# Refining a Minibinder Against a YezG-Family Immunity Protein, One Substitution at a Time

The target is an immunity protein of the YezG family from Nocardiopsis, and the sequence shown may be only one domain of it. Immunity proteins generally protect a cell from toxins. The binder is a minibinder of 83 residues: two short strands, a loop and two helices.

Target sequence: MEFSEHEKLIEIGRNLASEAPEDWLRIEVDVFMLAEVSTSSVEVFKEDGSREFFDIPFSASMAFRELREGMHTAEYGTWFSAQYSLEKPGRFKVEYDYDNEPPFPYPLDSERYANDYLKFPRALENIPEWLFGKFEECKRRERERIEDSNQEDQ

Starting design: SNGTRSINDNGNPVYEADFDLPITAEKLEALLKKLYAALAEELALLAKADGATAAVIRQTIREIKGSIKRSTAKLEQVRREAQ

This is the structural model for those sequences.
């Protein structure tokens, strides 16, 4: 077997722990991901009760992308958002969101969603309305670019 | 499956499991000391709490007790493997 969700989630946990401060107790990771773009946050809760934000380690970021790709099915697509928690001495918990718009903290061109769907399609009945909206916006912008180009050639 | 799958209140799938995370006996002993201290603090808070506050504290206590159980088992494993 080439892909295992369970083994990839363990890999994520080990990669997070290897780069975390030694006195960590719990690590919370939020991931928002499309084929061409992702954003993540890592919050570490420490033994002294303090908490600190970190950039996601590259090894963990790569493992999340491999997880997303491996979990894809033709029927349900793949998730847009994941919340991953790690707790000493070794327990993970992950929540996936397949259906809600990922809350990227910056404006995102609708083309990014269209390109993600091309790589990670899902059955028509499983496309949420907000995602159809992104596809329609992408089509409209492309038509406007073509029309503007033709007008300039005049 | 090696873990527990569920659906949360938002309808989102959840998966959770224990796994082997390398850690020394010394660090496990230190962690257990802190976990028992945290448990004592939550029990003291529970004694003064009511209603929804007590429910939150009970949930925290369950989580701490789970961590103690897993850390104790891991410590025993690490000590056995050091022989």
């Amino acid at each position: 077997m080439e892909f295992s969700e369970h083994e990839k989630l363990i890999e994520i946990g080990r990669n997070l722990a290897s780069e975390a401060p030694e006195d960590w107790l719990r690590i919370e990771v939020d991931v928002f991901m499309l084929a061409e773009v992702s954003t993540s946050s890592v919050e570490v809760f420490k033994e002294d009760g303090s908490r600190e934000f970190f950039d996601i380690p590259f090894s963990a970021s790569m493992a999340f992308r491999e997880l997303r790709e491996g979990m894809h099915t033709a029927e349900y697509g793949t998730w847009f958002s994941a919340q991953y928690s790690l707790e000493k001495p070794g327990r993970f918990k992950v929540e996936y969101d397949y259906d809600n718009e990922p809350p990227f903290p910056y404006p995102l061109d609708s083309e990014r969603y269209a390109n993600d769907y091309l790589k990670f399609p899902r059955a028509l009945e499983n496309i949420p309305e907000w995602l159809f909206g992104k596809f329609e916006e992408c089509k409209r912008r492309e038509r406007e670019r073509i029309e503007d180009s033709n007008q300039e050639d005049q | 499956s090696n873990g527990t799958r569920s659906i949360n209140d938002n309808g989102n799938p959840v998966y959770e499991a224990d796994f082997d995370l390398p850690i020394t006996a010394e660090k496990l002993e230190a962690l257990l000391k802190k976990l028992y201290a945290a448990l004592a603090e939550e029990l003291a808070l529970l004694a003064k709490a009511d209603g929804a506050t007590a429910a939150v504290i009970r949930q925290t206590i369950r989580e701490i007790k789970g961590s103690i159980k897993r850390s104790t088992a891991k410590l025993e494993q690490v000590r056995r493997e050091a022989q």

The site centers on an exposed target strand, G90 to D97, which alternates between charged and aromatic residues. Beside it lies a target helix carrying H6, L9 and R14, followed by a loop with E22 and W24. In the starting complex, the binder's second strand runs along the target strand and pairs with it through backbone hydrogen bonds, while the binder's loop and helices reach toward the neighboring surface.

All structures and effects described here are computed, not measured, and real binding may differ.

Each candidate below changes the working design, meaning the best design so far. Try to guess each effect from the substitution before reading on.

## N to Y at position 8

N8 sits on the binder's first strand. Replacing it with tyrosine is computed to be strongly unfavorable, so the working design stays as it is. N8 makes a hydrogen bond to the target's E95. Y8 finds no lasting partner on the target, and the whole binder shifts in the model. The salt bridge between the binder's R5 and the target's E5 disappears, as does the backbone pairing of P13 with the target's Y96. A few new contacts form elsewhere, including L35 and A38 against the target's F58. A likely reason for the poor result is size: tyrosine is much bulkier than asparagine and may not fit here without moving the binder.

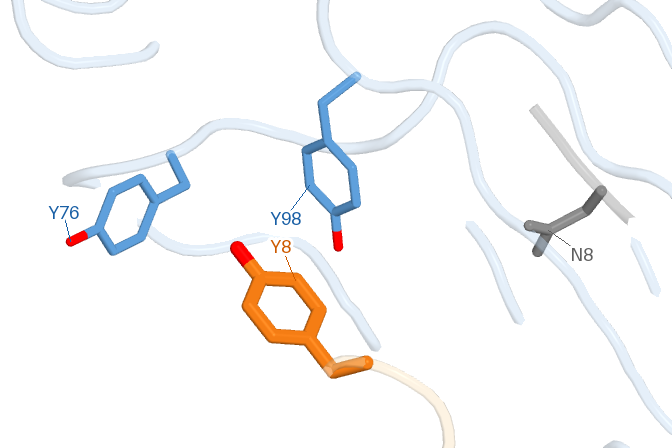
Close-up of N to Y at position 8, with the old side chain in gray, the new one in orange and target residues Y76 and Y98 in blue; the old binder is laid onto the new pose. In every panel, a dashed line is a polar contact in that particular model; a bond that most other predictions lack is treated as absent in the text.

## K to R at position 34

K34 lies on the binder's first helix. Arginine here is computed to be neutral, and the candidate is not carried forward. Both side chains rest against the target's E47, and both are long and positively charged, which probably explains the small effect. The binder's R70 loses its contact with the target's R91 in this model, with no visible cost.

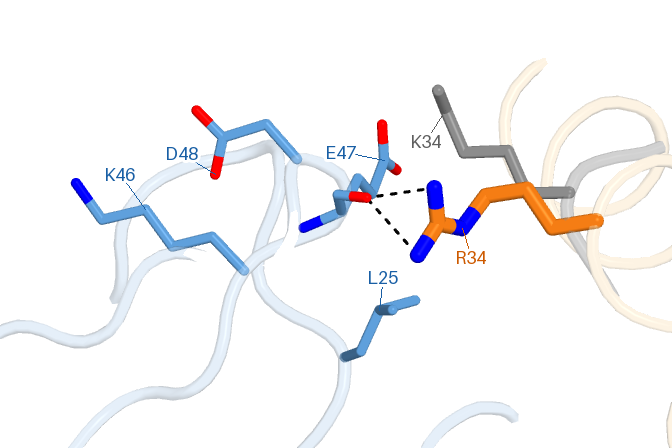
Close-up of K to R at position 34, with target residues L25, K46, E47 and D48.

## V to Y at position 14

V14 is on the binder's second strand, the one that pairs with the target. Tyrosine in its place is computed to be unfavorable, and the working design is kept. The contacts do not explain why: both V14 and Y14 lie against the target's K93 and E95. R70 again loses its contact with the target's R91, but the same loss came with arginine at position 34, which was neutral. Contact with the same residues does not guarantee an equally good fit.

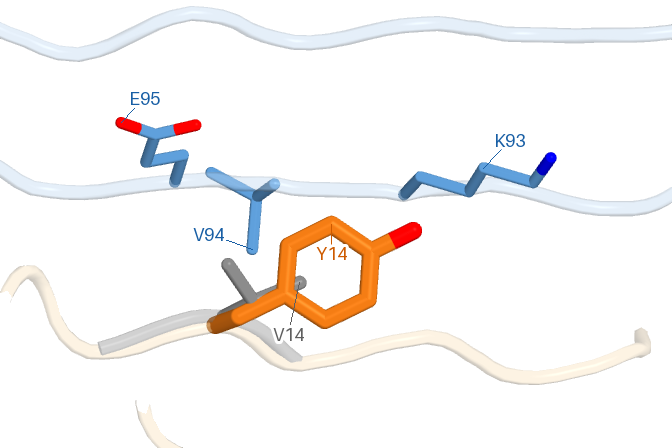
Close-up of V to Y at position 14, with target residues K93, V94 and E95.

## K to Q at position 34

Back on the first helix, glutamine removes the charge from position 34 but keeps a fairly long polar side chain. The effect is computed to be neutral, so the working design does not change. K34 touches the target's E47, whereas Q34 has no lasting target contact. As lysine, arginine and glutamine all come out alike in this setting, the contact with E47 probably contributes little.

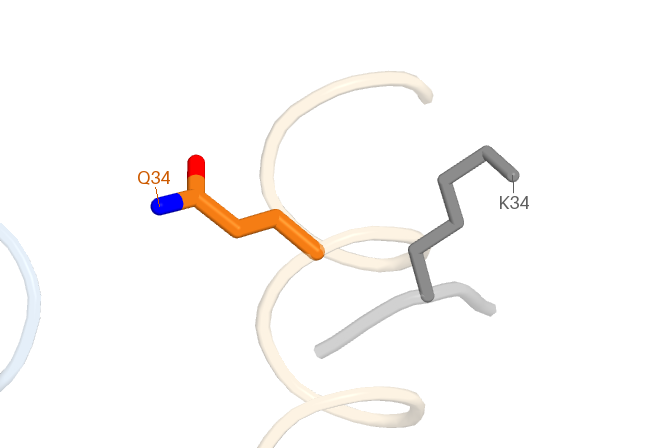
Close-up of K to Q at position 34, with the old binder laid onto the new pose and no target residue close enough to be drawn.

## K to I at position 27

K27 is also on the first helix, nearer the loop. Isoleucine is computed to be favorable here, and this candidate becomes the working design. K27 forms a salt bridge with the target's E22. I27 gives that up and rests against the target's R14 instead. Its neighbors rearrange too: I23 now reaches the target's R14 and S18, and L31 exchanges the target's K88 for N15. Some contacts are lost, among them L21 with the target's A17 and K34 with E47. The result suggests that uncharged packing around R14 is worth more here than the salt bridge to E22.

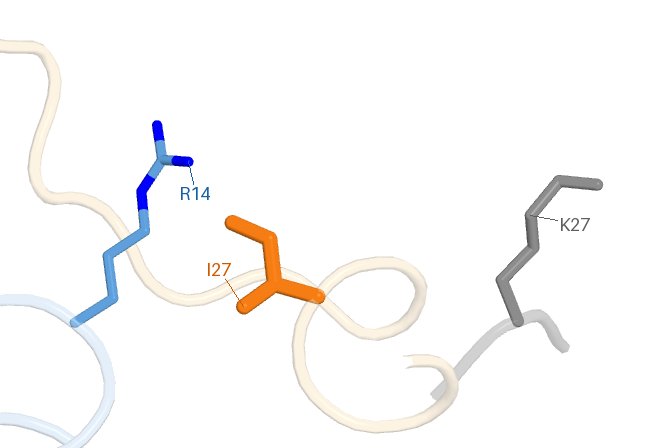
Close-up of K to I at position 27, with target residue R14 and the old binder laid onto the new pose.

## D to E at position 18

D18 closes the binder's second strand. Glutamate, one carbon longer with the same negative charge, is computed to be neutral, and the working design stands. D18 forms a salt bridge with the target's R91; E18 still touches R91, but the salt bridge is no longer seen. Elsewhere, E16 loses its packing against R91 and S1 its contact with the target's H6, while the side chain of S67 gains a hydrogen bond to the backbone of the target's S59. Keeping a negative charge near R91 may be what holds the effect level.

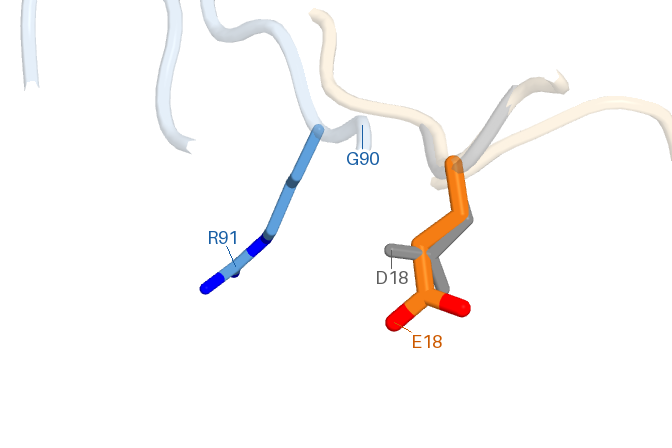
Close-up of D to E at position 18, with target residues G90 and R91.

## N to D at position 12

N12 is on the second strand, opposite the far end of the target strand. Aspartate has nearly the same shape but adds a negative charge. The change is computed to be neutral, and it is not adopted. N12 hydrogen-bonds to the target's E95 and packs on E95, Y96 and D97. D12 keeps only the packing on Y96 and sits close to the like charge of D97. Those contacts alone would suggest a penalty, so they do not account for the result. R70 does gain a contact with the target's E19, though whether this compensates is unclear.

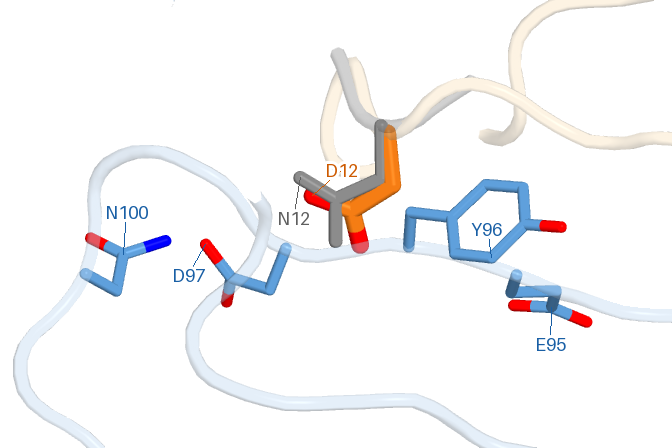
Close-up of N to D at position 12, with target residues E95, Y96, D97 and N100.

## L to E at position 45

L45 is on the first helix, away from the target. Exchanging this greasy residue for a charged one is computed to be neutral, and the working design remains in place. Neither L45 nor E45 has a lasting contact with the target. With no partner to gain or lose, little change at the interface is to be expected.

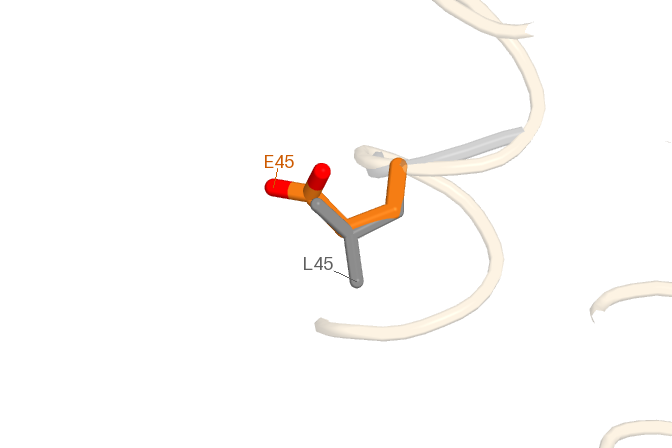
Close-up of L to E at position 45, with no target residue close enough to be drawn.

## L to Y at position 21

L21 is in the loop between the second strand and the first helix. Tyrosine is computed to be neutral here, and the candidate is set aside. L21 packs on the target's R14, W24, P89 and G90; Y21 keeps only P89 and G90. The backbone of D20 also loses its hydrogen bond to R14, and I23 its packing there. In return, S67 bonds to the backbone of S59 and R70 touches E19. Both side chains are large enough to cover P89 and G90, which may be enough to keep the balance.

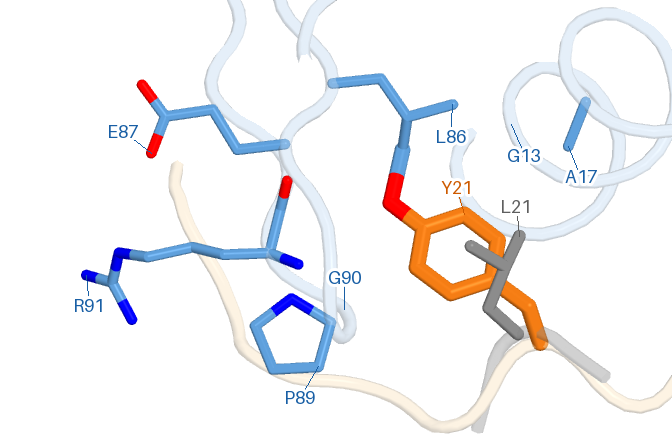
Close-up of L to Y at position 21, with target residues G13, A17, L86, E87, P89, G90 and R91.

## P to I at position 13

P13 is on the second strand, beside the target's Y96 and Y98. Isoleucine is computed to be favorable, and the working design now carries it. The listed contacts at this position are unchanged: a backbone hydrogen bond with Y96 and packing on Y96 and Y98. S67 gains its bond to the backbone of S59, but that gain also appeared in two neutral candidates, so it is a weak explanation. Isoleucine's larger greasy side chain may simply suit the two tyrosines better, though the contacts cannot confirm it.

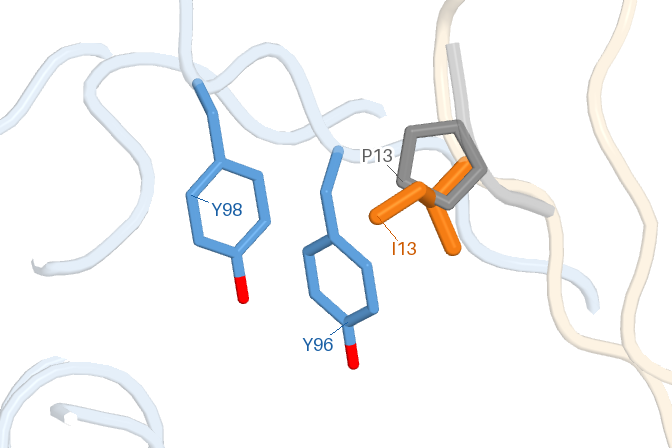
Close-up of P to I at position 13, with target residues Y96 and Y98.

## I to Y at position 27

Position 27 now holds isoleucine, and tyrosine replaces it. This is computed to be favorable, so Y27 joins the working design. I27 only packs on the target's R14. Y27 keeps that packing and adds hydrogen bonds to N15 and to the backbone of E11. The likely advantage is that tyrosine combines an aromatic ring, which can rest against the positive R14, with a polar hydroxyl group.

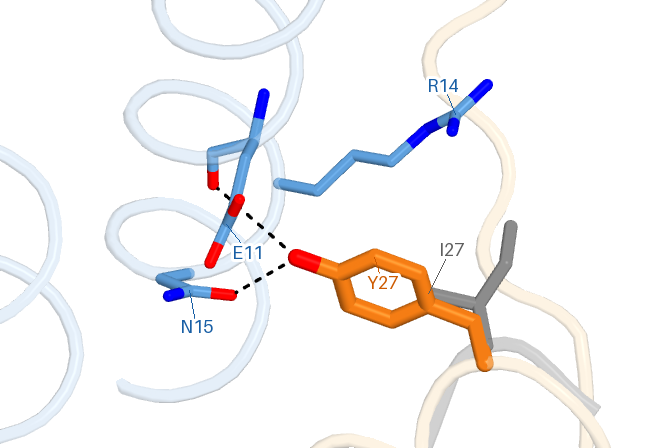
Close-up of I to Y at position 27, with target residues E11, R14 and N15.

## L to F at position 35

L35 is on the first helix, against the target's F58 and S59. Phenylalanine is computed to be strongly unfavorable, and the working design is left alone. F35 touches the same two target residues, so its own contacts give no warning. Nearby, however, Y27 loses its hydrogen bond to the backbone of E11, and L31 loses its packing on N15 and S59. The bulkier ring may crowd this part of the interface.

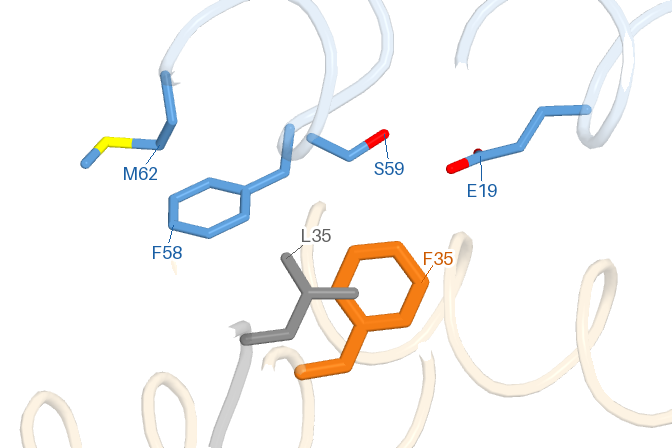
Close-up of L to F at position 35, with target residues E19, F58, S59 and M62.

## I to Q at position 23

I23 sits in the loop just before the first helix. Glutamine is computed to be unfavorable, and the working design keeps isoleucine. I23 packs on the target's R14, A17 and S18. Q23 retains S18 and gains a hydrogen bond to the backbone of R14, while the binder's L21 picks up A17. The new bond apparently does not repay the greasy packing lost when a polar side chain takes over.

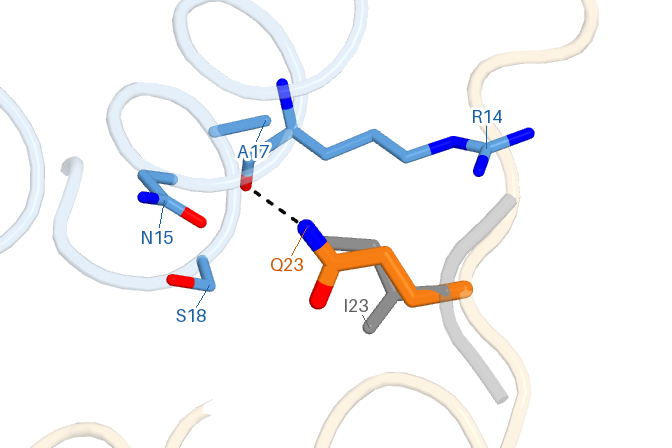
Close-up of I to Q at position 23, with target residues R14, N15, A17 and S18.

## R to K at position 70

R70 is on the second helix, where it now packs on the target's E19 and forms a salt bridge with it. Lysine is computed to be neutral, and R70 stays. K70 still packs on E19, but the salt bridge is not retained in the model. The shared positive charge beside a negative residue may explain the similar outcome.

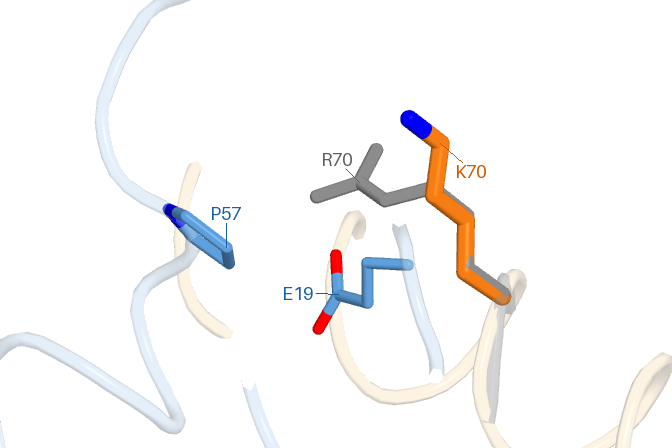
Close-up of R to K at position 70, with target residues E19 and P57.

## K to S at position 34

Position 34 returns, in a changed setting. K34 now forms salt bridges with the target's E11 and E66 and packs on M62, despite the like charge of K8 nearby. Serine is computed to be unfavorable, and K34 is kept. S34 is short and uncharged and has no lasting target contact. Y27 also loses its bond to the backbone of E11, and L31 its packing on N15 and S59. Losing both reach and charge is the probable cause.

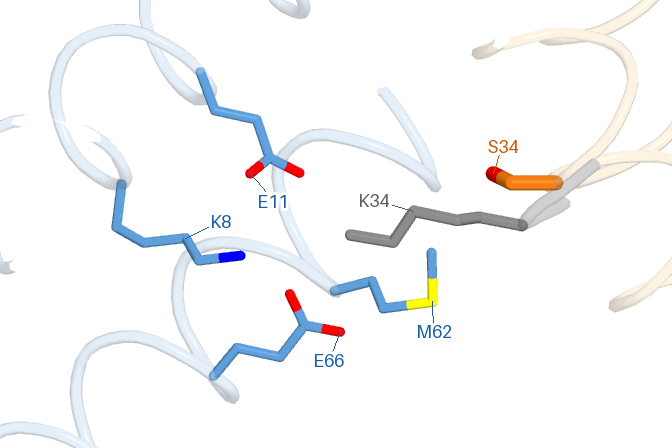
Close-up of K to S at position 34, with target residues K8, E11, M62 and E66.

## L to M at position 21

At position 21 in the loop, methionine offers another greasy side chain of similar size. It is computed to be neutral, and L21 remains. M21 gives up the target's R14 but keeps W24, P89 and G90, and adds A17 and L86. Similar size and greasiness probably explain the even result.

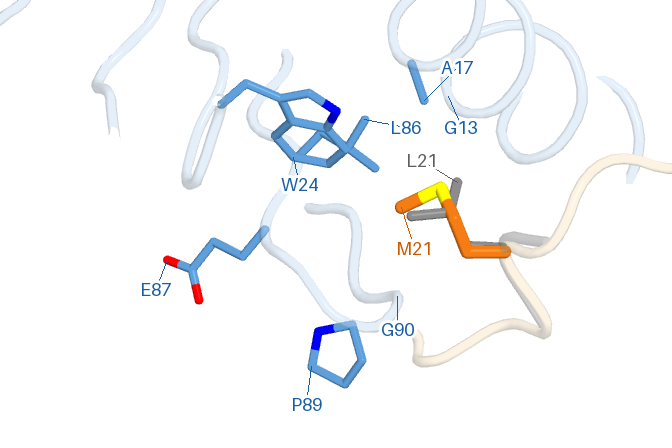
Close-up of L to M at position 21, with target residues G13, A17, W24, L86, E87, P89 and G90.

## The best design

The overall best is the starting design with two positions changed: P to I at 13 and K to Y at 27, the latter reached by way of isoleucine. Together they are computed to be strongly favorable relative to the start, with a confidently predicted interface.

Best design: SNGTRSINDNGNIVYEADFDLPITAEYLEALLKKLYAALAEELALLAKADGATAAVIRQTIREIKGSIKRSTAKLEQVRREAQ

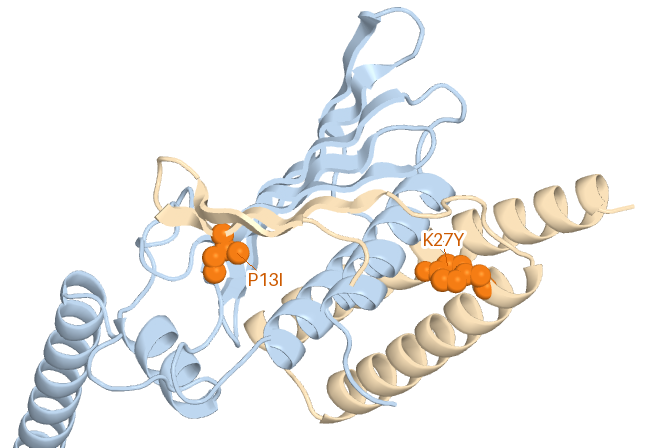
The whole final complex, with the target in pale blue, the binder in pale orange and the side chains that differ from the start as orange spheres.

## What this target wants from a binder

The predictions favor a binder strand laid along the target's G90 to D97, paired through its backbone. On that strand, position 13 favors isoleucine over proline beside Y96 and Y98, and position 14 favors compact valine over tyrosine. Position 12 tolerates asparagine or aspartate, and position 18 accepts either acid near R91. On the first strand, position 8 favors asparagine facing E95; bulky tyrosine is best avoided there.

Around the target's R14, the predictions favor uncharged side chains that pack well. At position 27, tyrosine is preferred to isoleucine, and isoleucine to lysine. Position 23 favors greasy isoleucine over polar glutamine. Position 21 is more forgiving: leucine, methionine and tyrosine come out alike.

On the helices, position 35 favors leucine against F58 and S59, with phenylalanine to be avoided. Position 34 depends on its setting: lysine, arginine and glutamine were equivalent in the starting design, but once lysine reaches E11 and E66, serine is a poor substitute. Position 70 accepts either arginine or lysine near E19, and position 45, away from the target, has little influence.

Other apparent anchors, such as Y15 against H6, L9 and F92, or F19 against I10 and F92, were never varied, so their importance remains an assumption. The broader lesson is that contact lists are only a partial guide: some substitutions kept every direct contact and still fared worse, while others lost a salt bridge at no predicted cost.